The target is the RNA polymerase sigma-70 region 4 domain-containing protein from Weissella, possibly just one domain of it.

Target sequence: MAISKIFYEYFSGRYSINLKLCDITLNRLNISDATASVYNELKELINRQSETIETTLKVFPKDNQDIITKSYGKDKLTADALAKMYNTTPNHINKVRQKFTQSYKKNGGDVTSHHDILAKLH

Starting nanobody (VHH), numbered sequentially like the target: EVQLVESGGGLVQAGESLRLSCAASGSISSINFMGWYRQPPGKQREGVAAISSSGIIQYAESVKGRFAISKANAKNTVYLQMNSLRPEDTAVYYCKVDVGANVYWGQGTQVTVSS

Here is the predicted structure of the unmutated complex.
Amino acid sequence: MAISKIFYEYFSGRYSINLKLCDITLNRLNISDATASVYNELKELINRQSETIETTLKVFPKDNQDIITKSYGKDKLTADALAKMYNTTPNHINKVRQKFTQSYKKNGGDVTSHHDILAKLH
Amino acid sequence: EVQLVESGGGLVQAGESLRLSCAASGSISSINFMGWYRQPPGKQREGVAAISSSGIIQYAESVKGRFAISKANAKNTVYLQMNSLRPEDTAVYYCKVDVGANVYWGQGTQVTVSS
């Protein structure tokens, strides 16, 4: 799975929504143990990925944190747009994004697909 | 491995109260769910009350306003305060605790409410 998809889902707010849905599902009084186990695993994965993203992000310079957040947030700003905003080059923007991906991996970032977890329901 | 210890059951008169507790011990990584279930005589086990790690609470309609679920995170313990007890509340009460991806059930504690 492309690691950038994890970043798009996290910074756009999809992970927060998915975590709330896990909590609602897990709190259903009639949930089966098998279904609960799958949603517990998904919740654990979301929390691991979110924690690694945040710990990885916090060690970057503030401008680079903003570049990363805007690259993957709801607006999905392009390297060209960010280069203009920060008075730099698109190559520099791309290097910041590449370094973030590499740092996520180095920090042991989990790349497991949420779909692969949910497939266990079937 | 995780062990659950339930306590607080017993025999009481209608209208009285009991407090159940369930303490989780062992290899406790993260607690994702704590809840209470009950099995009345001759019936299937049914959900009573649940509390999520974020504090979302659910109750069965039959116990709303009479039962209150709570937890003590530092002690890995979930409680069920049962007020205004009725004979139909008679059941074996089980705690369920989800630790990581795994679901654990307590051994059960008998609650008997006489008319």

All structures and outcomes here come from prediction, not from measurement.

The first design changes the nanobody's N to Q at position 32 and S to Y at position 54. In CDR1, N32 rests against target K43 and hydrogen-bonds to E44, while S54 in CDR2 hydrogen-bonds to target D23. The pair ranks lower than the start and cannot be placed reliably. Larger side chains may disrupt these short polar links.

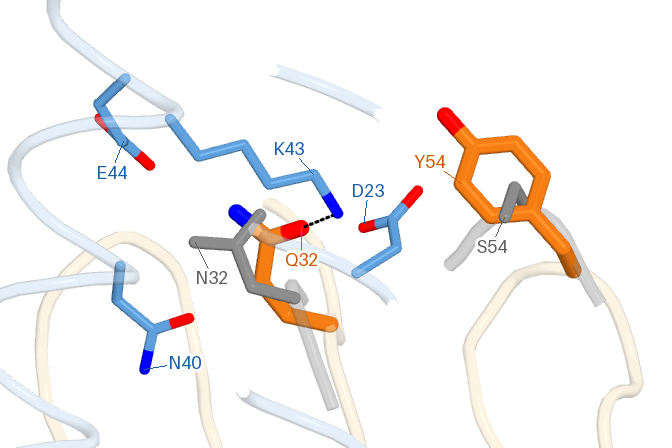
N to Q at position 32 and S to Y at position 54 near target D23, K43 and E44, with old side chains gray, new ones orange and target residues blue. Only one of the repeated predictions is pictured each time, with dashes for its possible hydrogen bonds; the description keeps to bonds found in a majority of the models.

Next is V to L at position 103 in CDR3, where the valine only grazes target D33, A36, S37 and N40. Predicted binding is reduced, and the binding geometry is uncertain. Such faint contacts do not explain the loss.

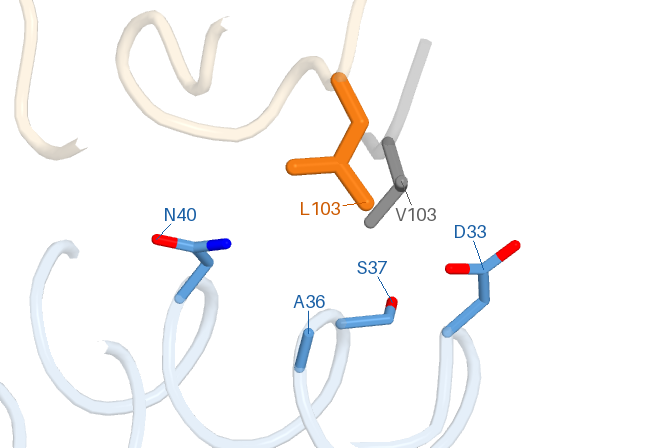
V to L at position 103, beside target D33, A36, S37 and N40.

S to R at position 30 replaces a CDR1 serine that hydrogen-bonds to target E44. This design comes out ahead in the prediction and becomes the current lead. R30 forms salt bridges with target E44 and E51 and lies against N47. A long, positively charged side chain probably suits this acidic stretch of helix.

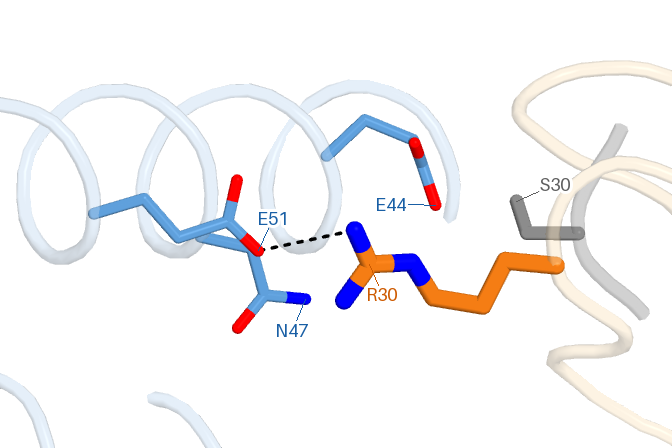
S to R at position 30, with target E44, N47 and E51.

The current lead then receives Y to L at position 59 and G to L at position 100. Y59 brushes target L29, and G100 brushes target N40 and E44. The modelled interface deteriorates sharply, leaving no dependable placement. Losing glycine's flexibility may distort CDR3, but the two replacements are not separated.

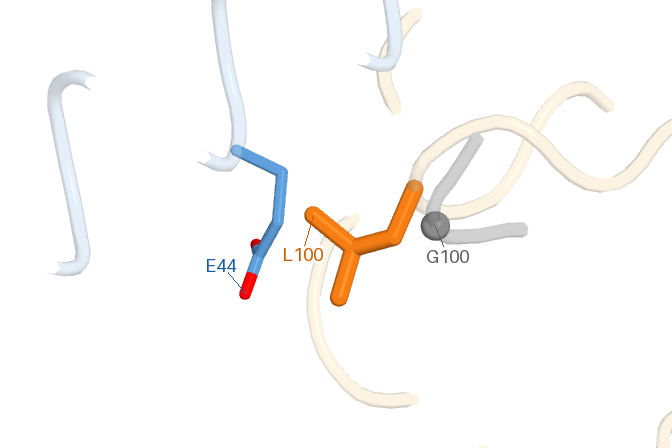
G to L at position 100, near target E44.

Another design combines F to A at position 33 with A to L at position 101. F33 lies against target L26 and N27, while A101 touches target E41 and hydrogen-bonds through its backbone to S37. It ranks far lower, and its orientation is unresolved. Alanine may leave a gap, leucine may crowd the target helix, or both.

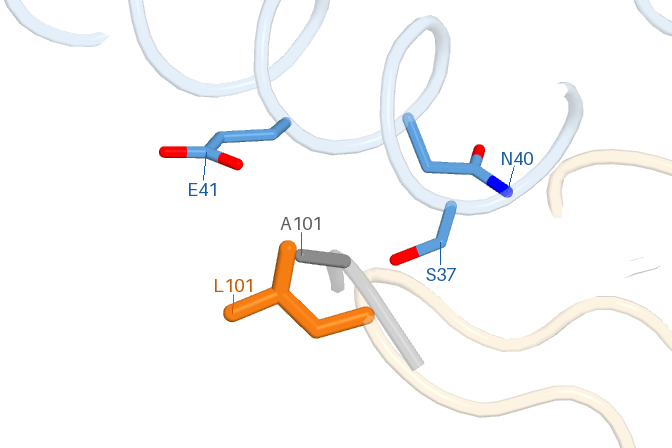
A to L at position 101, with target S37, N40 and E41.

I to L at position 56 is paired with A to T at position 101. I56 makes a backbone hydrogen bond to target N27, and A101 sits against target S37 and E41. Predicted binding is greatly reduced, with no trustworthy model of the complex. Branched threonine might fit poorly so close to the helix, though it is not tested alone.

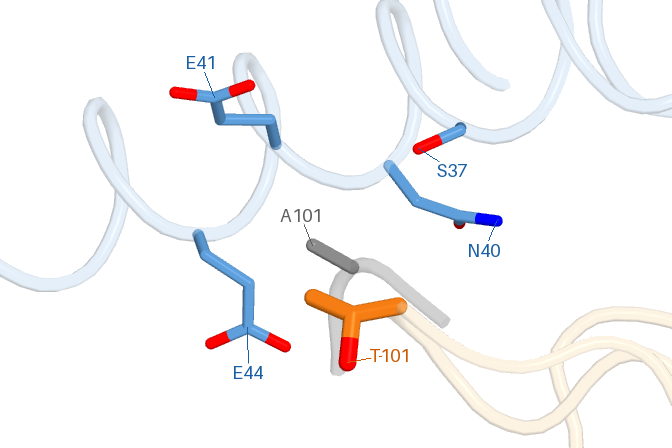
A to T at position 101, with target S37, N40, E41 and E44.

In CDR2, A to Q at position 50 accompanies S to T at position 52. A50 has faint contact with target N27 and L29, and S52 with target D23 and N27. The design falls far behind in the prediction and finds no convincing fit. There may be little room for extra atoms around target N27.

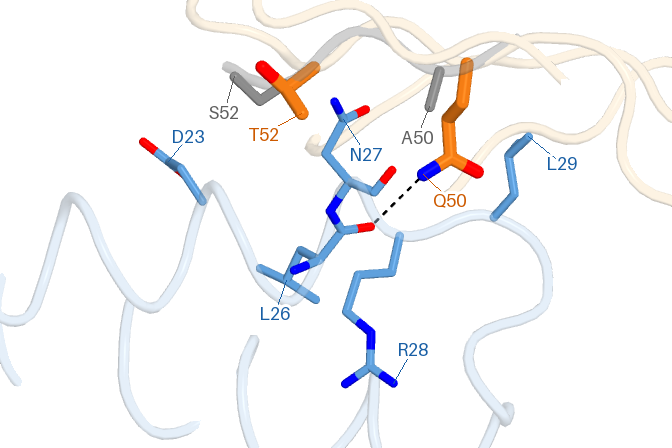
A to Q at position 50 and S to T at position 52, facing target D23, N27 and L29.

N to D at position 32 and S to D at position 54 replace the hydrogen-bond partners of target E44 and D23, respectively. The modelled interface deteriorates badly and its arrangement is uncertain. Each new aspartate would face an acidic target residue, so repulsion is a plausible cause.

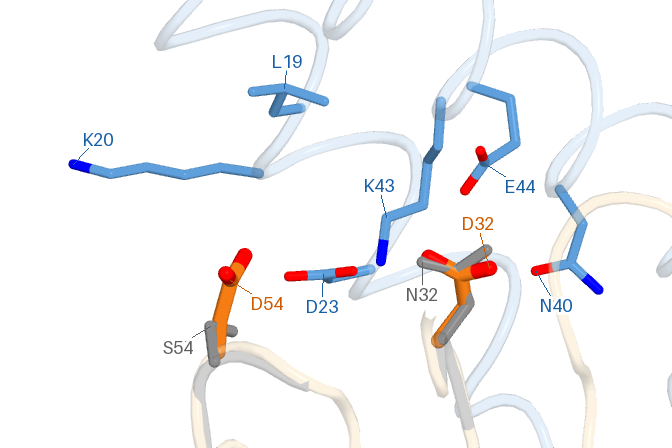
N to D at position 32 and S to D at position 54, overlaid on the earlier design's pose near target D23, K43 and E44.

D to I at position 98 replaces a CDR3 residue that both touches and hydrogen-bonds to target N40. This ranks much lower, without a reliable docked structure. Isoleucine's side chain cannot hydrogen-bond, which suggests that the polar link to target N40 matters.

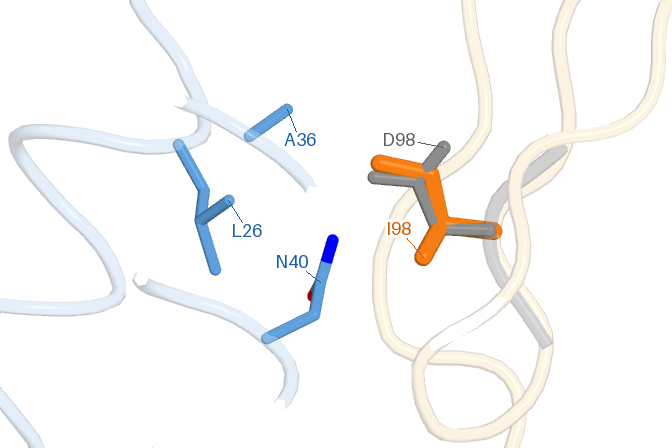
D to I at position 98, with target L26, A36 and N40.

The next design has S to P at position 52 and S to Y at position 54. S52 skims target D23 and N27, and S54 hydrogen-bonds to target D23. Predicted binding drops steeply, and the nanobody's placement is doubtful. Proline may strain the loop, and tyrosine, also present in the first design, may be too bulky.

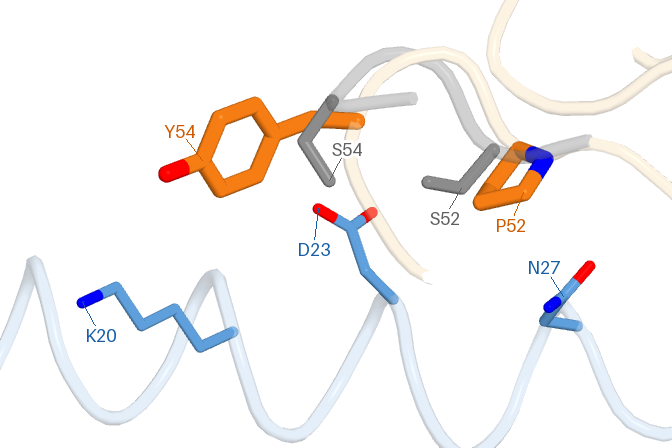
S to P at position 52 and S to Y at position 54, near target K20, D23 and N27.

R to Y at position 30 comes with A to E at position 50. R30 pairs with target E44 and E51 and touches N47, while A50 grazes target N27 and L29. The result is far behind the current lead in the prediction, with no settled geometry. Tyrosine cannot form the salt bridges, and glutamate may be too large for its site.

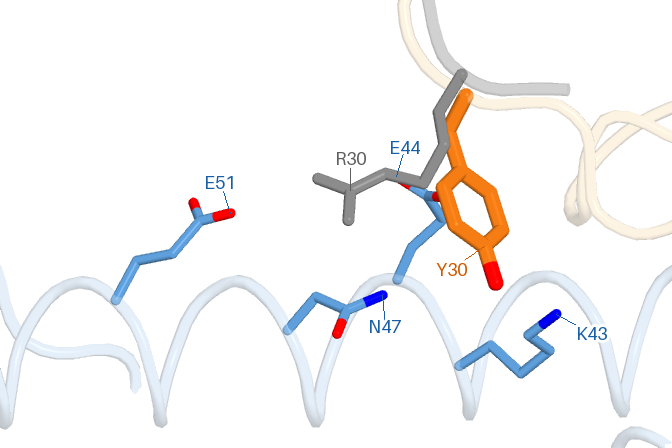
R to Y at position 30, overlaid on the earlier design's pose beside target E44, N47 and E51.

D to Y at position 98 and A to N at position 101 alter the residues that hydrogen-bond to target N40 and S37, respectively. The design ranks lower. Y98 now leans on target L26 and A36, and N101 still touches target E41, but both hydrogen bonds are gone. Nanobody Y37 gains a hydrogen bond to the backbone of target L29, and nanobody K96 a salt bridge with target D33. These gains apparently do not compensate.

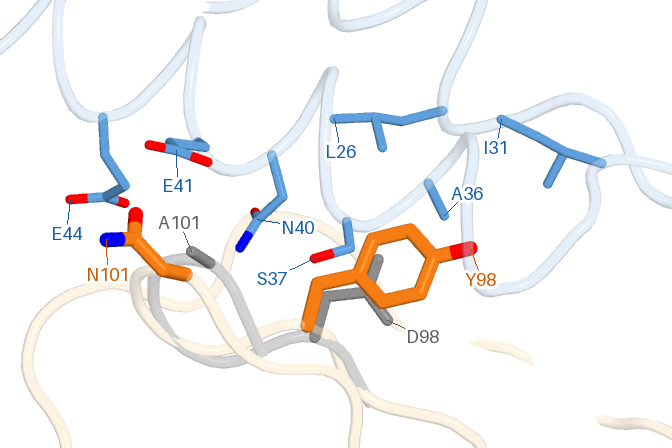
D to Y at position 98 and A to N at position 101, with target L26, A36, S37, N40 and E41.

F to N at position 33 is combined with S to D at position 53. F33 covers target L26 and N27, and S53 hydrogen-bonds to target K43. The modelled interface improves, making this the current lead. N33 keeps the contact with target L26 and adds a hydrogen bond to N27. D53 forms a salt bridge with target K43, although it is also near the like-charged D23, and nanobody Q58 gains contact with target L29. The new polar pairings probably outweigh the repulsion, but their separate contributions are unknown.

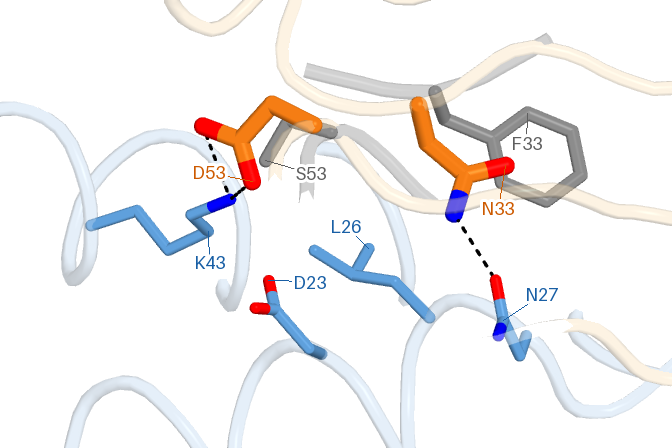
F to N at position 33 and S to D at position 53, with target D23, L26, N27 and K43.

Then come N to E at position 32 and I to R at position 56. In the current lead, N32 hydrogen-bonds to target K43 and E44, and the I56 backbone to target N27. Predicted binding is much reduced, and no placement is credible. Glutamate may repel target E44, while arginine may fit poorly near target K20 and I24.

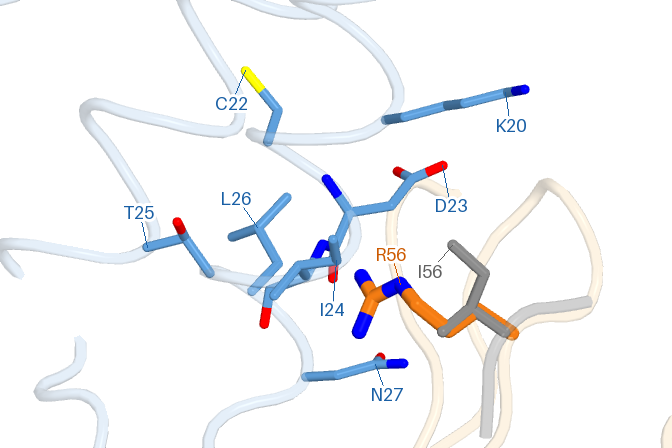
I to R at position 56, overlaid on the earlier design's pose near target K20, D23, I24 and N27.

A to S at position 101 replaces the alanine against target S37 and E41. Predicted binding is essentially unchanged, so the current lead keeps alanine. S101 preserves both contacts and also touches target N40. Nanobody Y37 bonds to the backbone of target L29, and nanobody V103 meets target D33. Serine seems small enough to fit, but the added contacts bring no evident benefit.

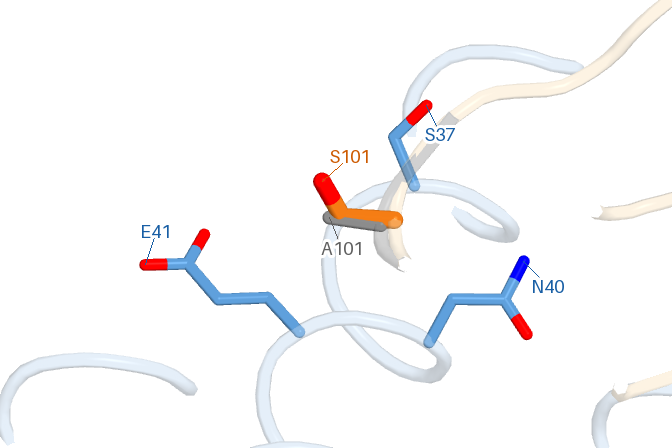
A to S at position 101, with target S37, N40 and E41.

I to L at position 56 returns, now with Q to T at position 58. I56 has its backbone bond to target N27, and Q58 rests on target N27 and L29. This design ranks higher and takes over as the current lead. L56 retains the backbone bond and nestles against target D23, I24 and N27. T58 hydrogen-bonds to target N27 while still touching L29, and nanobody V103 gains contact with target D33. A closer fit around target N27 is the likely reason, though neither replacement is isolated. The result also casts suspicion on T101 in the earlier design containing L56.

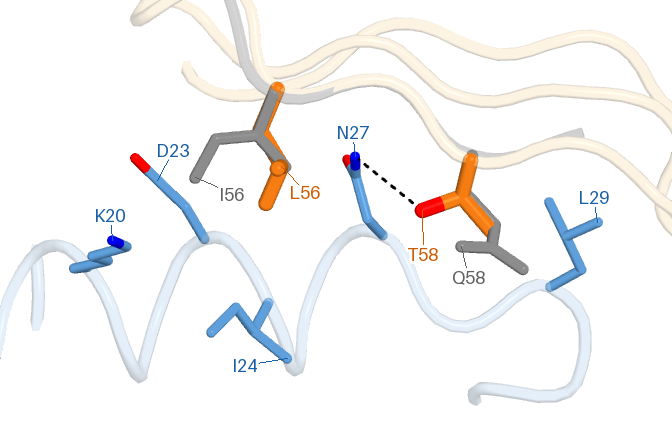
I to L at position 56 and Q to T at position 58, with target D23, I24, N27 and L29.

S to T at position 54 and D to I at position 98 replace the hydrogen-bond partners of target D23 and N40, respectively. The design comes out far behind in the prediction. T54 keeps its bond, whereas I98 merely touches target N40. Nanobody N32 picks up a hydrogen bond to target N40 and nanobody Y37 one to the backbone of target L29, but nanobody N33 loses contact with target L26. Isoleucine is the likelier cause, since it also ranks far lower alone.

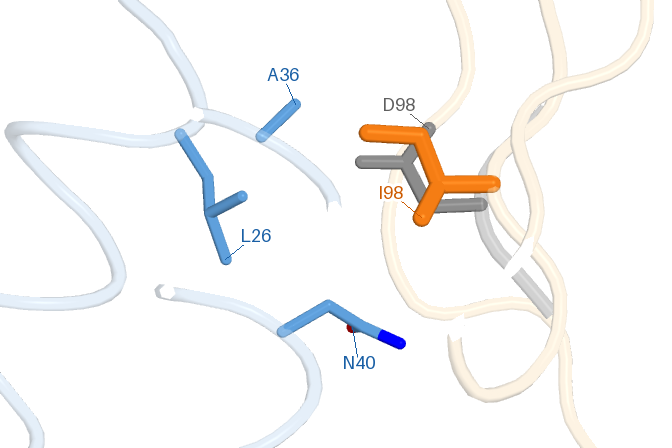
D to I at position 98, near target L26, A36 and N40.

The best design overall carries R30, N33, D53, L56 and T58. It ranks far higher than the start, and its interface is predicted with confidence.

Final sequence: EVQLVESGGGLVQAGESLRLSCAASGSISRINNMGWYRQPPGKQREGVAAISDSGLITYAESVKGRFAISKANAKNTVYLQMNSLRPEDTAVYYCKVDVGANVYWGQGTQVTVSS

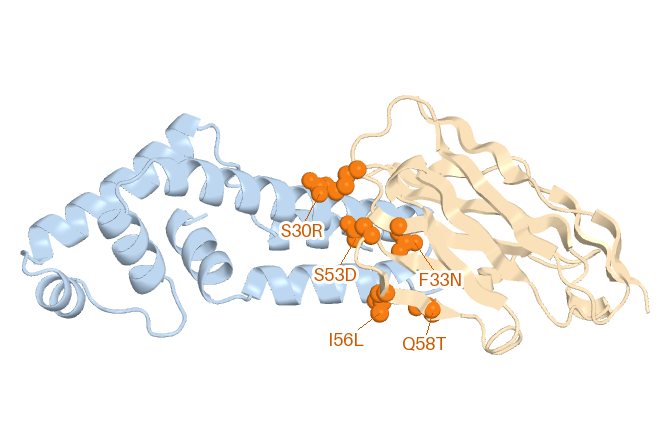
The whole final complex, with the target pale blue, the nanobody pale orange and side chains that differ from the start as orange spheres.

Against this largely helical, polar surface, the predictions favor matched charges and hydrogen bonds. Nanobody position 30 suits a long positive side chain, which in the final model pairs with target E44, and position 53 suits an acid facing target K43. Around target N27 they favor compact polar groups at positions 33 and 58, with leucine at 56 covering target I24. Support for positions 33, 53, 56 and 58 comes from paired replacements.

The predictions also favor keeping nanobody N32 against target K43 and E44, S54 bonded to target D23, D98 bonded to target N40, and a small residue at 101 beside target S37 and E41. Nanobody V103 and the unvaried framework residue W105 complete the interface at target D33. They disfavor a hydrophobic replacement for D98 and leucine at 103. On the less direct evidence of paired designs, they also disfavor acids at 32 and 54, arginine at 56, and added bulk at 50, 52, 54, 100 and 101.